User: The target is the UPF0125 protein Nit79A3_2371 from an unclassified Nitrosomonas.

Target sequence: MTVFFQVEIVYALPHIQILEKLDVSAGCTVEQAIRRSGILDRFPEIDLIKNQLGIFGKFAQPGTHLQPNDRIEIYRPLIIDPKETRRIRAKKSLHLESRR

Starting binder: DKELKKLVKEFLKLAKKYIKNYDKFKDEKEFLKAFDKAEKADNKVLKYLGVKKDDDRGLDRKLKNLSKEDLLTIIFFRQDLAQVEKLRKERAQ

The predicted pose of the binder on its target:
Amino acid sequence: MTVFFQVEIVYALPHIQILEKLDVSAGCTVEQAIRRSGILDRFPEIDLIKNQLGIFGKFAQPGTHLQPNDRIEIYRPLIIDPKETRRIRAKKSLHLESRR
Amino acid sequence: DKELKKLVKEFLKLAKKYIKNYDKFKDEKEFLKAFDKAEKADNKVLKYLGVKKDDDRGLDRKLKNLSKEDLLTIIFFRQDLAQVEKLRKERAQ
């Protein structure tokens, strides 16, 4: 019998906030949950190597094992970091063009 | 709890204003001015609850009767707080 527990995944943008609930099994990692959720297909700008990840406001690694009721957070790059701001602006412009 | 509700209401007001203007900040100074106002209000909530910023189980789960919008506001702000704290530590080295 496989025991499942619920976790949440959050990706918060200024104009849209995504919060999804997902059932996972023991041993599931942050990365595995994010990939199973389908959020990467909805938001192709998310890159699990480059985007920082967290659990309840503390940085986490993709290989971090989940506990019941964990909230996985996919962090937007911070706007006040000049390197991150330039990278985000370039990605955002390409994303908007592809939607058209 | 009347005092907690007051402190949370003030924090949410400032955090929502910060989020609404997020794409409009022209430079770091303007960003930090708005961010610091919301952070100050967040600190008052944490102090009232006796909670440290590094508490392992999310401020939003310690608050009761939050709407989904209010929950997402807290999550948005605290994601930025985590990253601002990281930058502050990096710049202090």

Reply: Every binding outcome here comes from evaluating a predicted structure, so neither structures nor outcomes are measured.

User: After E3K, is the binder predicted to bind more or less avidly?

Reply: Apparently neither; predicted binding looks about the same. The change reverses a charge in the binder's first helix, where neither glutamate nor lysine makes steady contact with the target. The starting design remains the incumbent.

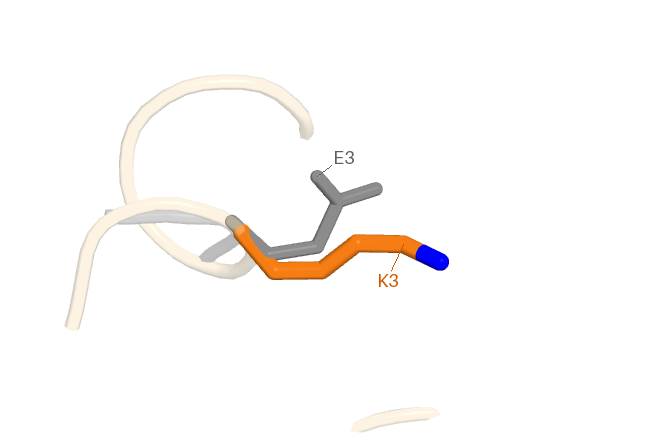
E3K is shown with the old side chain gray and the new one orange; target residues, blue in close-ups, are too distant to appear. Here and below, any dashes link polar atoms that lie close in one sampled model; the text counts only contacts that most of the models share.

User: Does the F31Y, R61F, Q83K variant gain or lose affinity against the incumbent?

Reply: It loses predicted affinity. In the incumbent, binder Phe31 rests on target Ile79 and Ile80, binder Arg61 pairs with target Glu8, and binder Gln83 hydrogen-bonds to the backbone of target Arg76. The variant cannot be placed reliably, so its contacts are unknown, and no single change can be blamed.

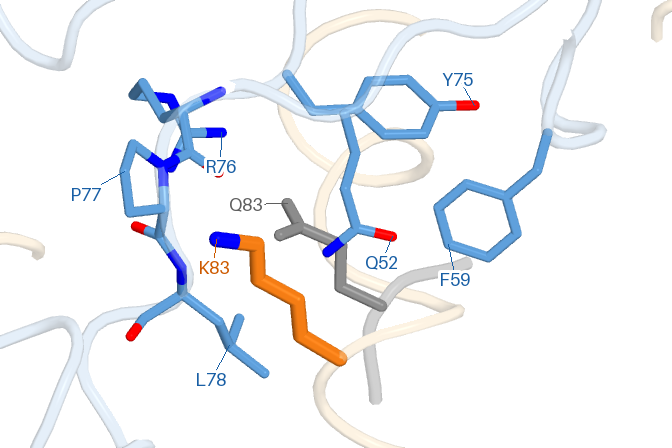
Q83K is laid onto the earlier pose, near target Phe59, Tyr75, Arg76 and Leu78.

User: I'm curious whether E3K, K5I and E85I leave the target bound more firmly.

Reply: Yes, more firmly in the prediction, making this the incumbent. None of these positions, in binder helices 1 and 4, steadily touches the target before or after. Elsewhere, binder Asp56 settles against target Phe56, though near the like-charged target Glu73, and binder Asp54 loses a backbone hydrogen bond. These contacts don't clearly explain the gain.

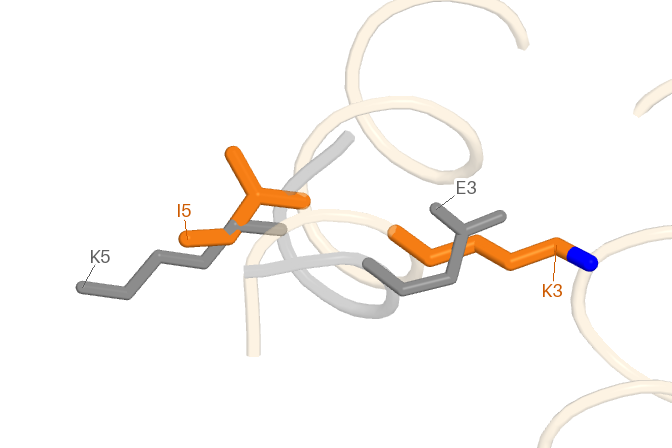
E3K and K5I are shown, with no target residue close enough to draw.

User: After V8A, L32F and Q79N, is binding more or less avid?

Reply: Neither, by the prediction, so the incumbent stays. Binder position 8 remains out of contact, while Phe32 leans on target Ile80, which leucine only grazed. Binder Asn79 keeps target Tyr75 and adds Glu73, but lacks glutamine's hydrogen bond to target Arg76. Gains and losses may cancel.

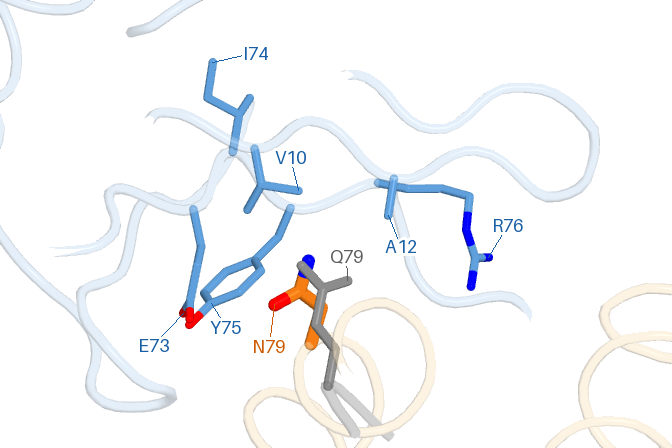
Q79N is shown near target Glu73, Tyr75 and Arg76.

User: Explain whether F25V gains or loses affinity.

Reply: It gains predicted affinity and becomes the incumbent. Phe25, in a binder loop, lies against target Ile79, whereas the smaller valine has no steady contact. Binder Asp23 now meets target Pro14, and binder Arg91 forms a salt bridge with target Asp81. Removing the ring may let the binder settle better elsewhere.

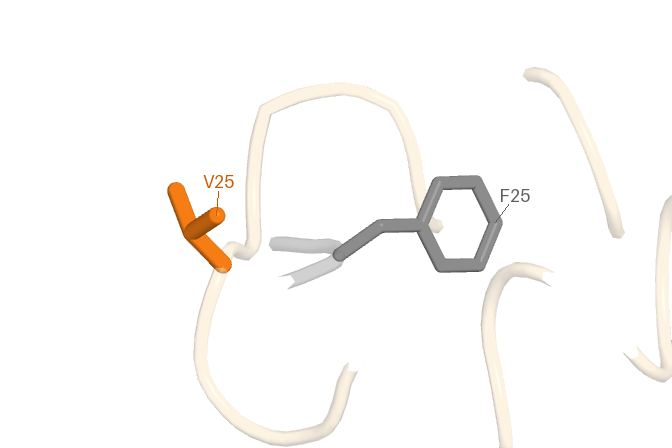
F25V is shown with the old binder laid onto the new pose.

User: Does Y22S leave the target bound more firmly?

Reply: No, less firmly, as modelled. Tyr22, in binder helix 1, nestles against target Pro14, Arg76 and Ile79 and hydrogen-bonds to that arginine. Serine keeps a hydrogen bond but loses the packing, suggesting that a hydroxyl cannot stand in for the ring.

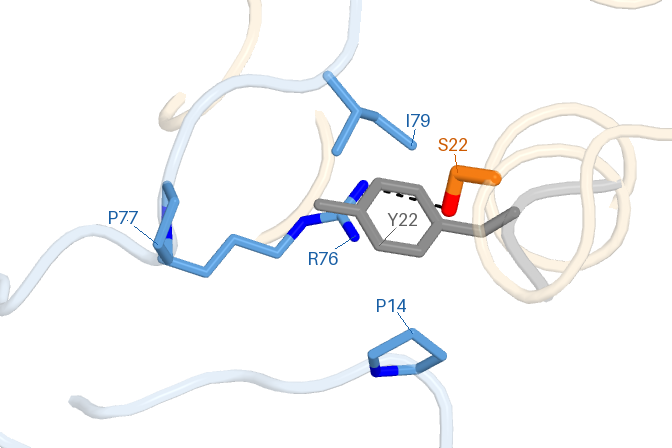
Y22S is shown near target Pro14, Arg76 and Ile79.

User: After D36E, does the binder bind more or less avidly?

Reply: Less avidly, the prediction suggests. Asp36, in binder helix 2, only brushes target Lys83, and glutamate makes no lasting contact despite having the same charge. Binder Asp56 also leaves target Gly57. Such small differences hardly explain the loss.

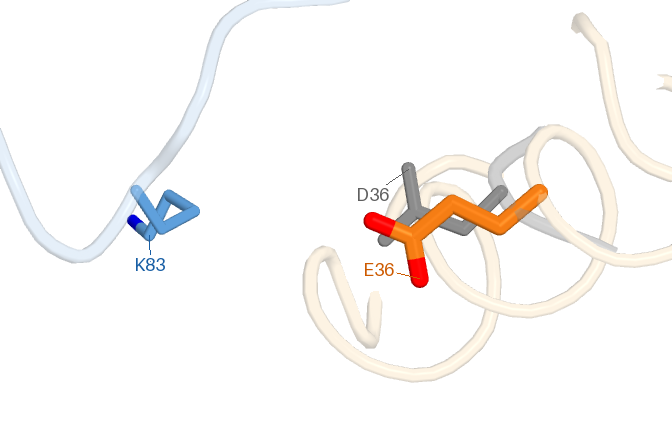
D36E is shown near target Lys83.

User: Does F76N gain or lose affinity?

Reply: It loses computed affinity. Phe76, in binder helix 4, covers target Ala12, Leu13, Pro14 and Arg76. Asparagine hydrogen-bonds to target Arg76 and the Leu13 backbone, but packs only against Ala12. Polar bonds seem a poor trade for covering this largely nonpolar patch.

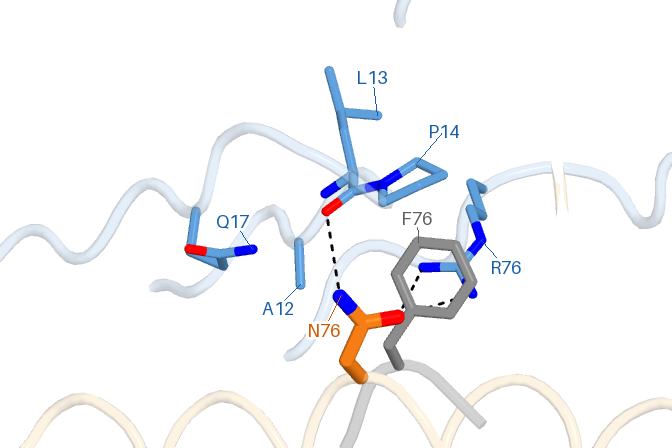
F76N is shown near target Ala12, Leu13, Pro14 and Arg76.

User: Is the target held more firmly with F76E?

Reply: No, far less firmly in the prediction. Glutamate forms a salt bridge with target Arg76 but abandons the ring's other partners, Ala12, Leu13 and Pro14. Binder Tyr22 also loses its contact with that proline and its hydrogen bond. The charge pair probably cannot repay the lost packing and the cost of shedding water.

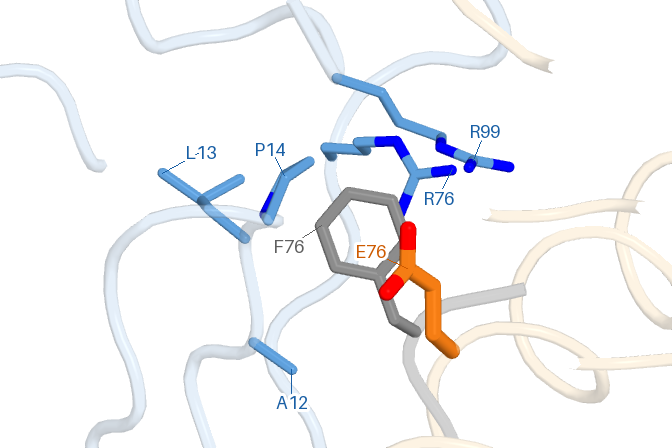
F76E is shown beside target Ala12, Leu13, Pro14 and Arg76.

User: After A34L, D60E and A82P, is binding more or less avid?

Reply: Far less avid, as computed. Binder position 34 stays out of contact, Glu60 preserves the salt bridge to target Arg71, and binder Pro82 still touches target Phe59. Yet the pose shifts, and binder Gln83 leaves target Tyr75. Proline may distort helix 4, though this trial doesn't isolate it.

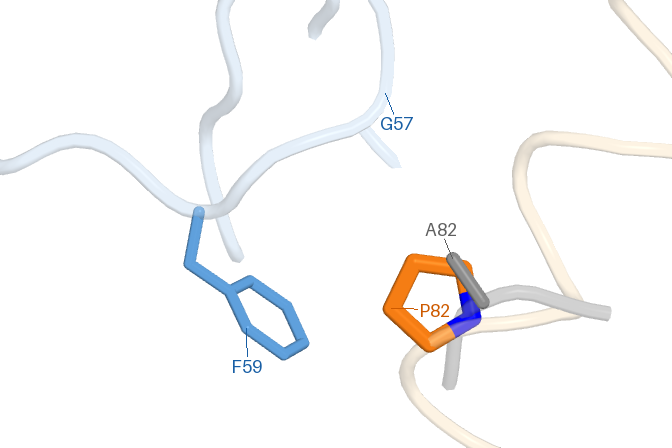
A82P is shown near target Gly57 and Phe59, with the old binder laid onto the new pose.

User: Explain whether Q83A gains or loses affinity.

Reply: It loses a great deal of predicted affinity. Gln83, in binder helix 4, fits against target Phe59, Tyr75 and Leu78 while hydrogen-bonding to the target's Arg76 backbone. Alanine, short and without an amide, keeps none of this, and the pose moves. The glutamine likely anchors the helix.

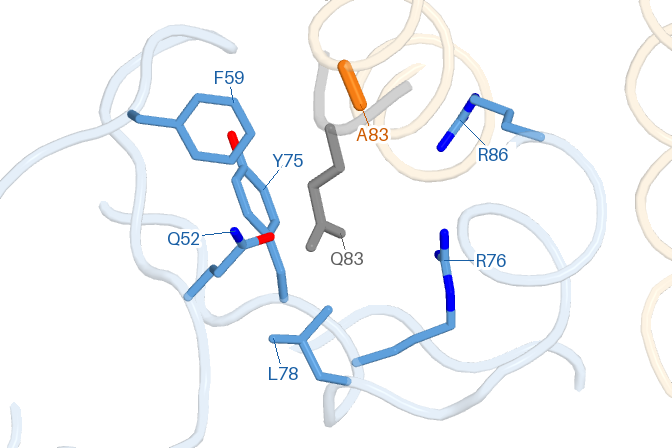
Q83A is shown near target Phe59, Tyr75, Arg76 and Leu78.

User: Does F76D leave the target bound more firmly?

Reply: No, the modelled hold is far weaker. Aspartate pairs with target Arg76 but loses all of the ring's packing. Both acids fare worse than neutral asparagine, suggesting that charge adds a penalty at this patch.

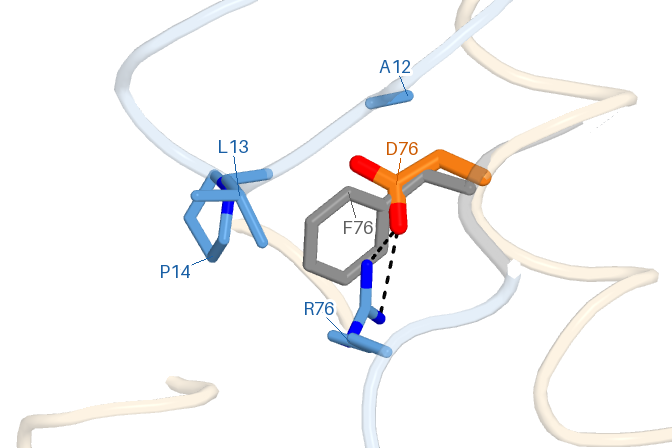
F76D is shown with target Ala12, Leu13, Pro14 and Arg76.

User: After Q79M, does the binder bind more or less avidly?

Reply: Less avidly, by the prediction. Gln79, in binder helix 4, touches target Tyr75, and methionine also reaches target Val10 and Glu73. The wider contact doesn't explain a loss. Perhaps a polar group better suits the neighborhood of that glutamate, which would fit asparagine being tolerated in a combined trial.

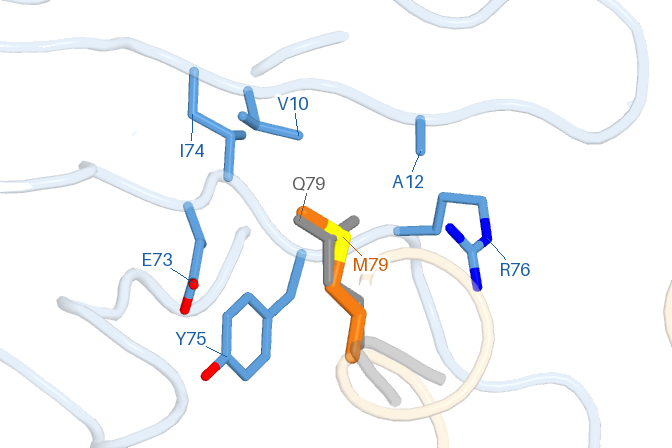
Q79M is shown near target Val10, Glu73 and Tyr75.

User: Does the D54S, D56E, F76Y variant gain or lose affinity?

Reply: It loses predicted affinity heavily. In the incumbent, binder Asp54 skims target Phe56 and Lys58, binder Asp56 shares a backbone hydrogen bond with target Phe56, and binder Phe76 covers the patch around target Pro14. No dependable pose emerges for the variant, and the loss cannot be pinned on tyrosine's hydroxyl or either other change.

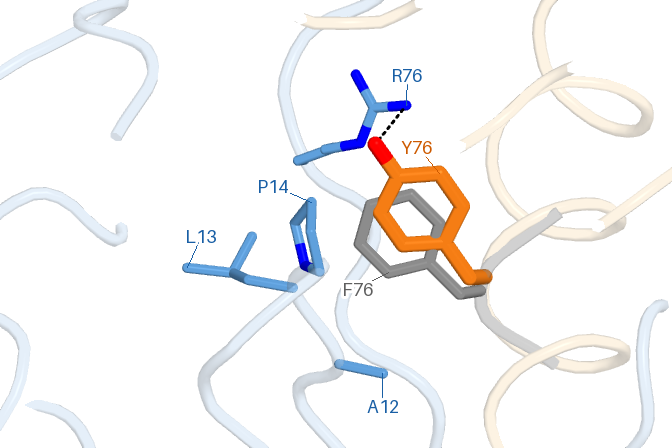
F76Y is shown near target Ala12, Leu13, Pro14 and Arg76.

User: I'm curious whether G58E leaves the target bound more firmly.

Reply: Yes, more firmly as modelled, and it becomes the incumbent. Neither residue at this position in binder helix 3 steadily contacts the target, though binder Glu28 gains a salt bridge to target Arg89. Replacing flexible glycine may steady the helix, an indirect effect the contacts cannot confirm.

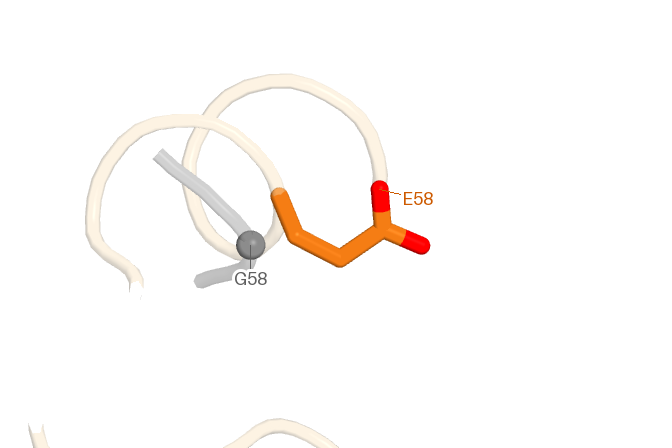
G58E is shown, with no target residue near enough to draw.

User: After Y18L, is binding more or less avid?

Reply: Far less avid, the prediction suggests. Tyr18, in binder helix 1, just grazes target Ile80, and leucine has no steady contact. The binder also loses contacts with target Pro14, Pro82 and Arg89. The tyrosine's own contact seems too slight to explain this, so it may support the binder's shape.

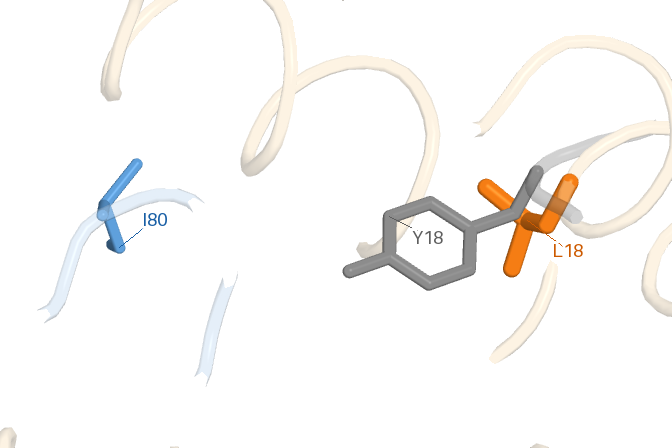
Y18L is shown near target Ile80.

User: Does Y22Q gain or lose affinity?

Reply: It loses computed affinity. Binder Gln22 still touches target Pro14 and hydrogen-bonds to target Arg76, but lacks tyrosine's packing against that arginine and target Ile79. As with serine, the broad aromatic face seems to be what is missing.

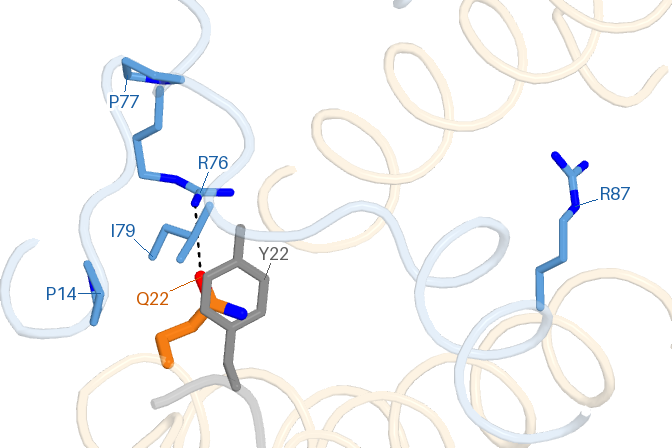
Y22Q is shown near target Pro14, Arg76 and Ile79.

User: Is the target held more firmly with L87E?

Reply: No, less firmly in the prediction. Leu87, in binder helix 4, lightly touches target Leu78 and Asp81. Glutamate meets target Pro82, but the binder's salt bridges to target Asp81 and Arg89 disappear. An acid near that aspartate may be unfavorable.

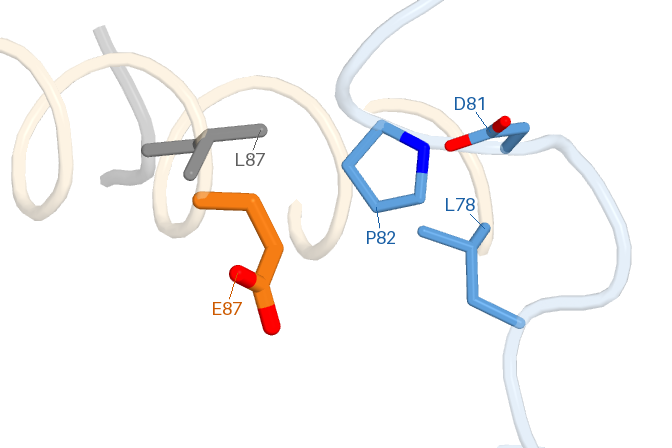
L87E is shown near target Leu78, Asp81 and Pro82.

User: After E30D, does the binder bind more or less avidly?

Reply: Apparently neither; computed binding looks about the same, so the incumbent stays. Neither acid at this spot in binder helix 2 steadily engages the target. New contacts from binder Arg91 to target Pro82 and Thr85 may offset those lost at target Pro14 and Arg89.

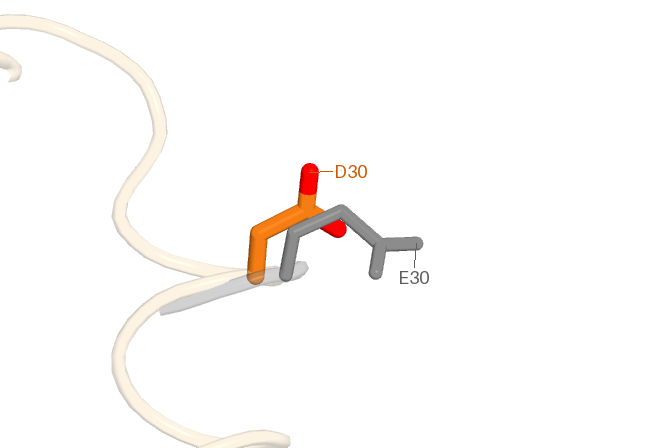
E30D is shown with the old binder laid onto the new pose.

User: Which design is best overall?

Reply: The one carrying E3K, K5I, F25V, G58E and E85I, which is predicted to bind far better than the start, although none of its new side chains steadily touches the target.

Final sequence: DKKLIKLVKEFLKLAKKYIKNYDKVKDEKEFLKAFDKAEKADNKVLKYLGVKKDDDRELDRKLKNLSKEDLLTIIFFRQDLAQVIKLRKERAQ

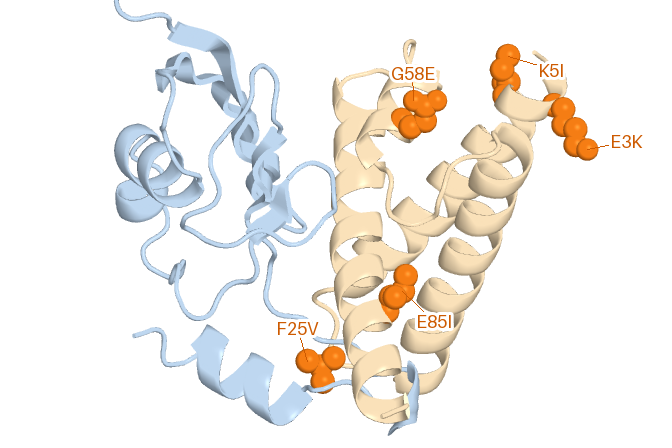
The final complex shows the target pale blue, the binder pale orange and the side chains that differ from the start as orange spheres.

User: What does this target want from a binder?

Reply: The predictions favor phenylalanine at binder position 76 and tyrosine at 22, covering the surface around target Pro14 and Arg76. They favor glutamine at 83, reaching the target backbone beside Tyr75 and Leu78, along with an amide at binder position 79 and the binder's Tyr18, Asp36 and Leu87.

The best model also places binder Phe31 against target Ile79 and Ile80, and pairs binder Asp60 and Asp80 with target Arg71 and Arg76, though no trial isolates these contacts. Away from direct contact, the predictions prefer valine at binder position 25 and glutamate at 58.

They disfavor trading the central rings for smaller polar groups, especially acids at binder position 76, cutting back binder Gln83, and possibly putting proline in helix 4.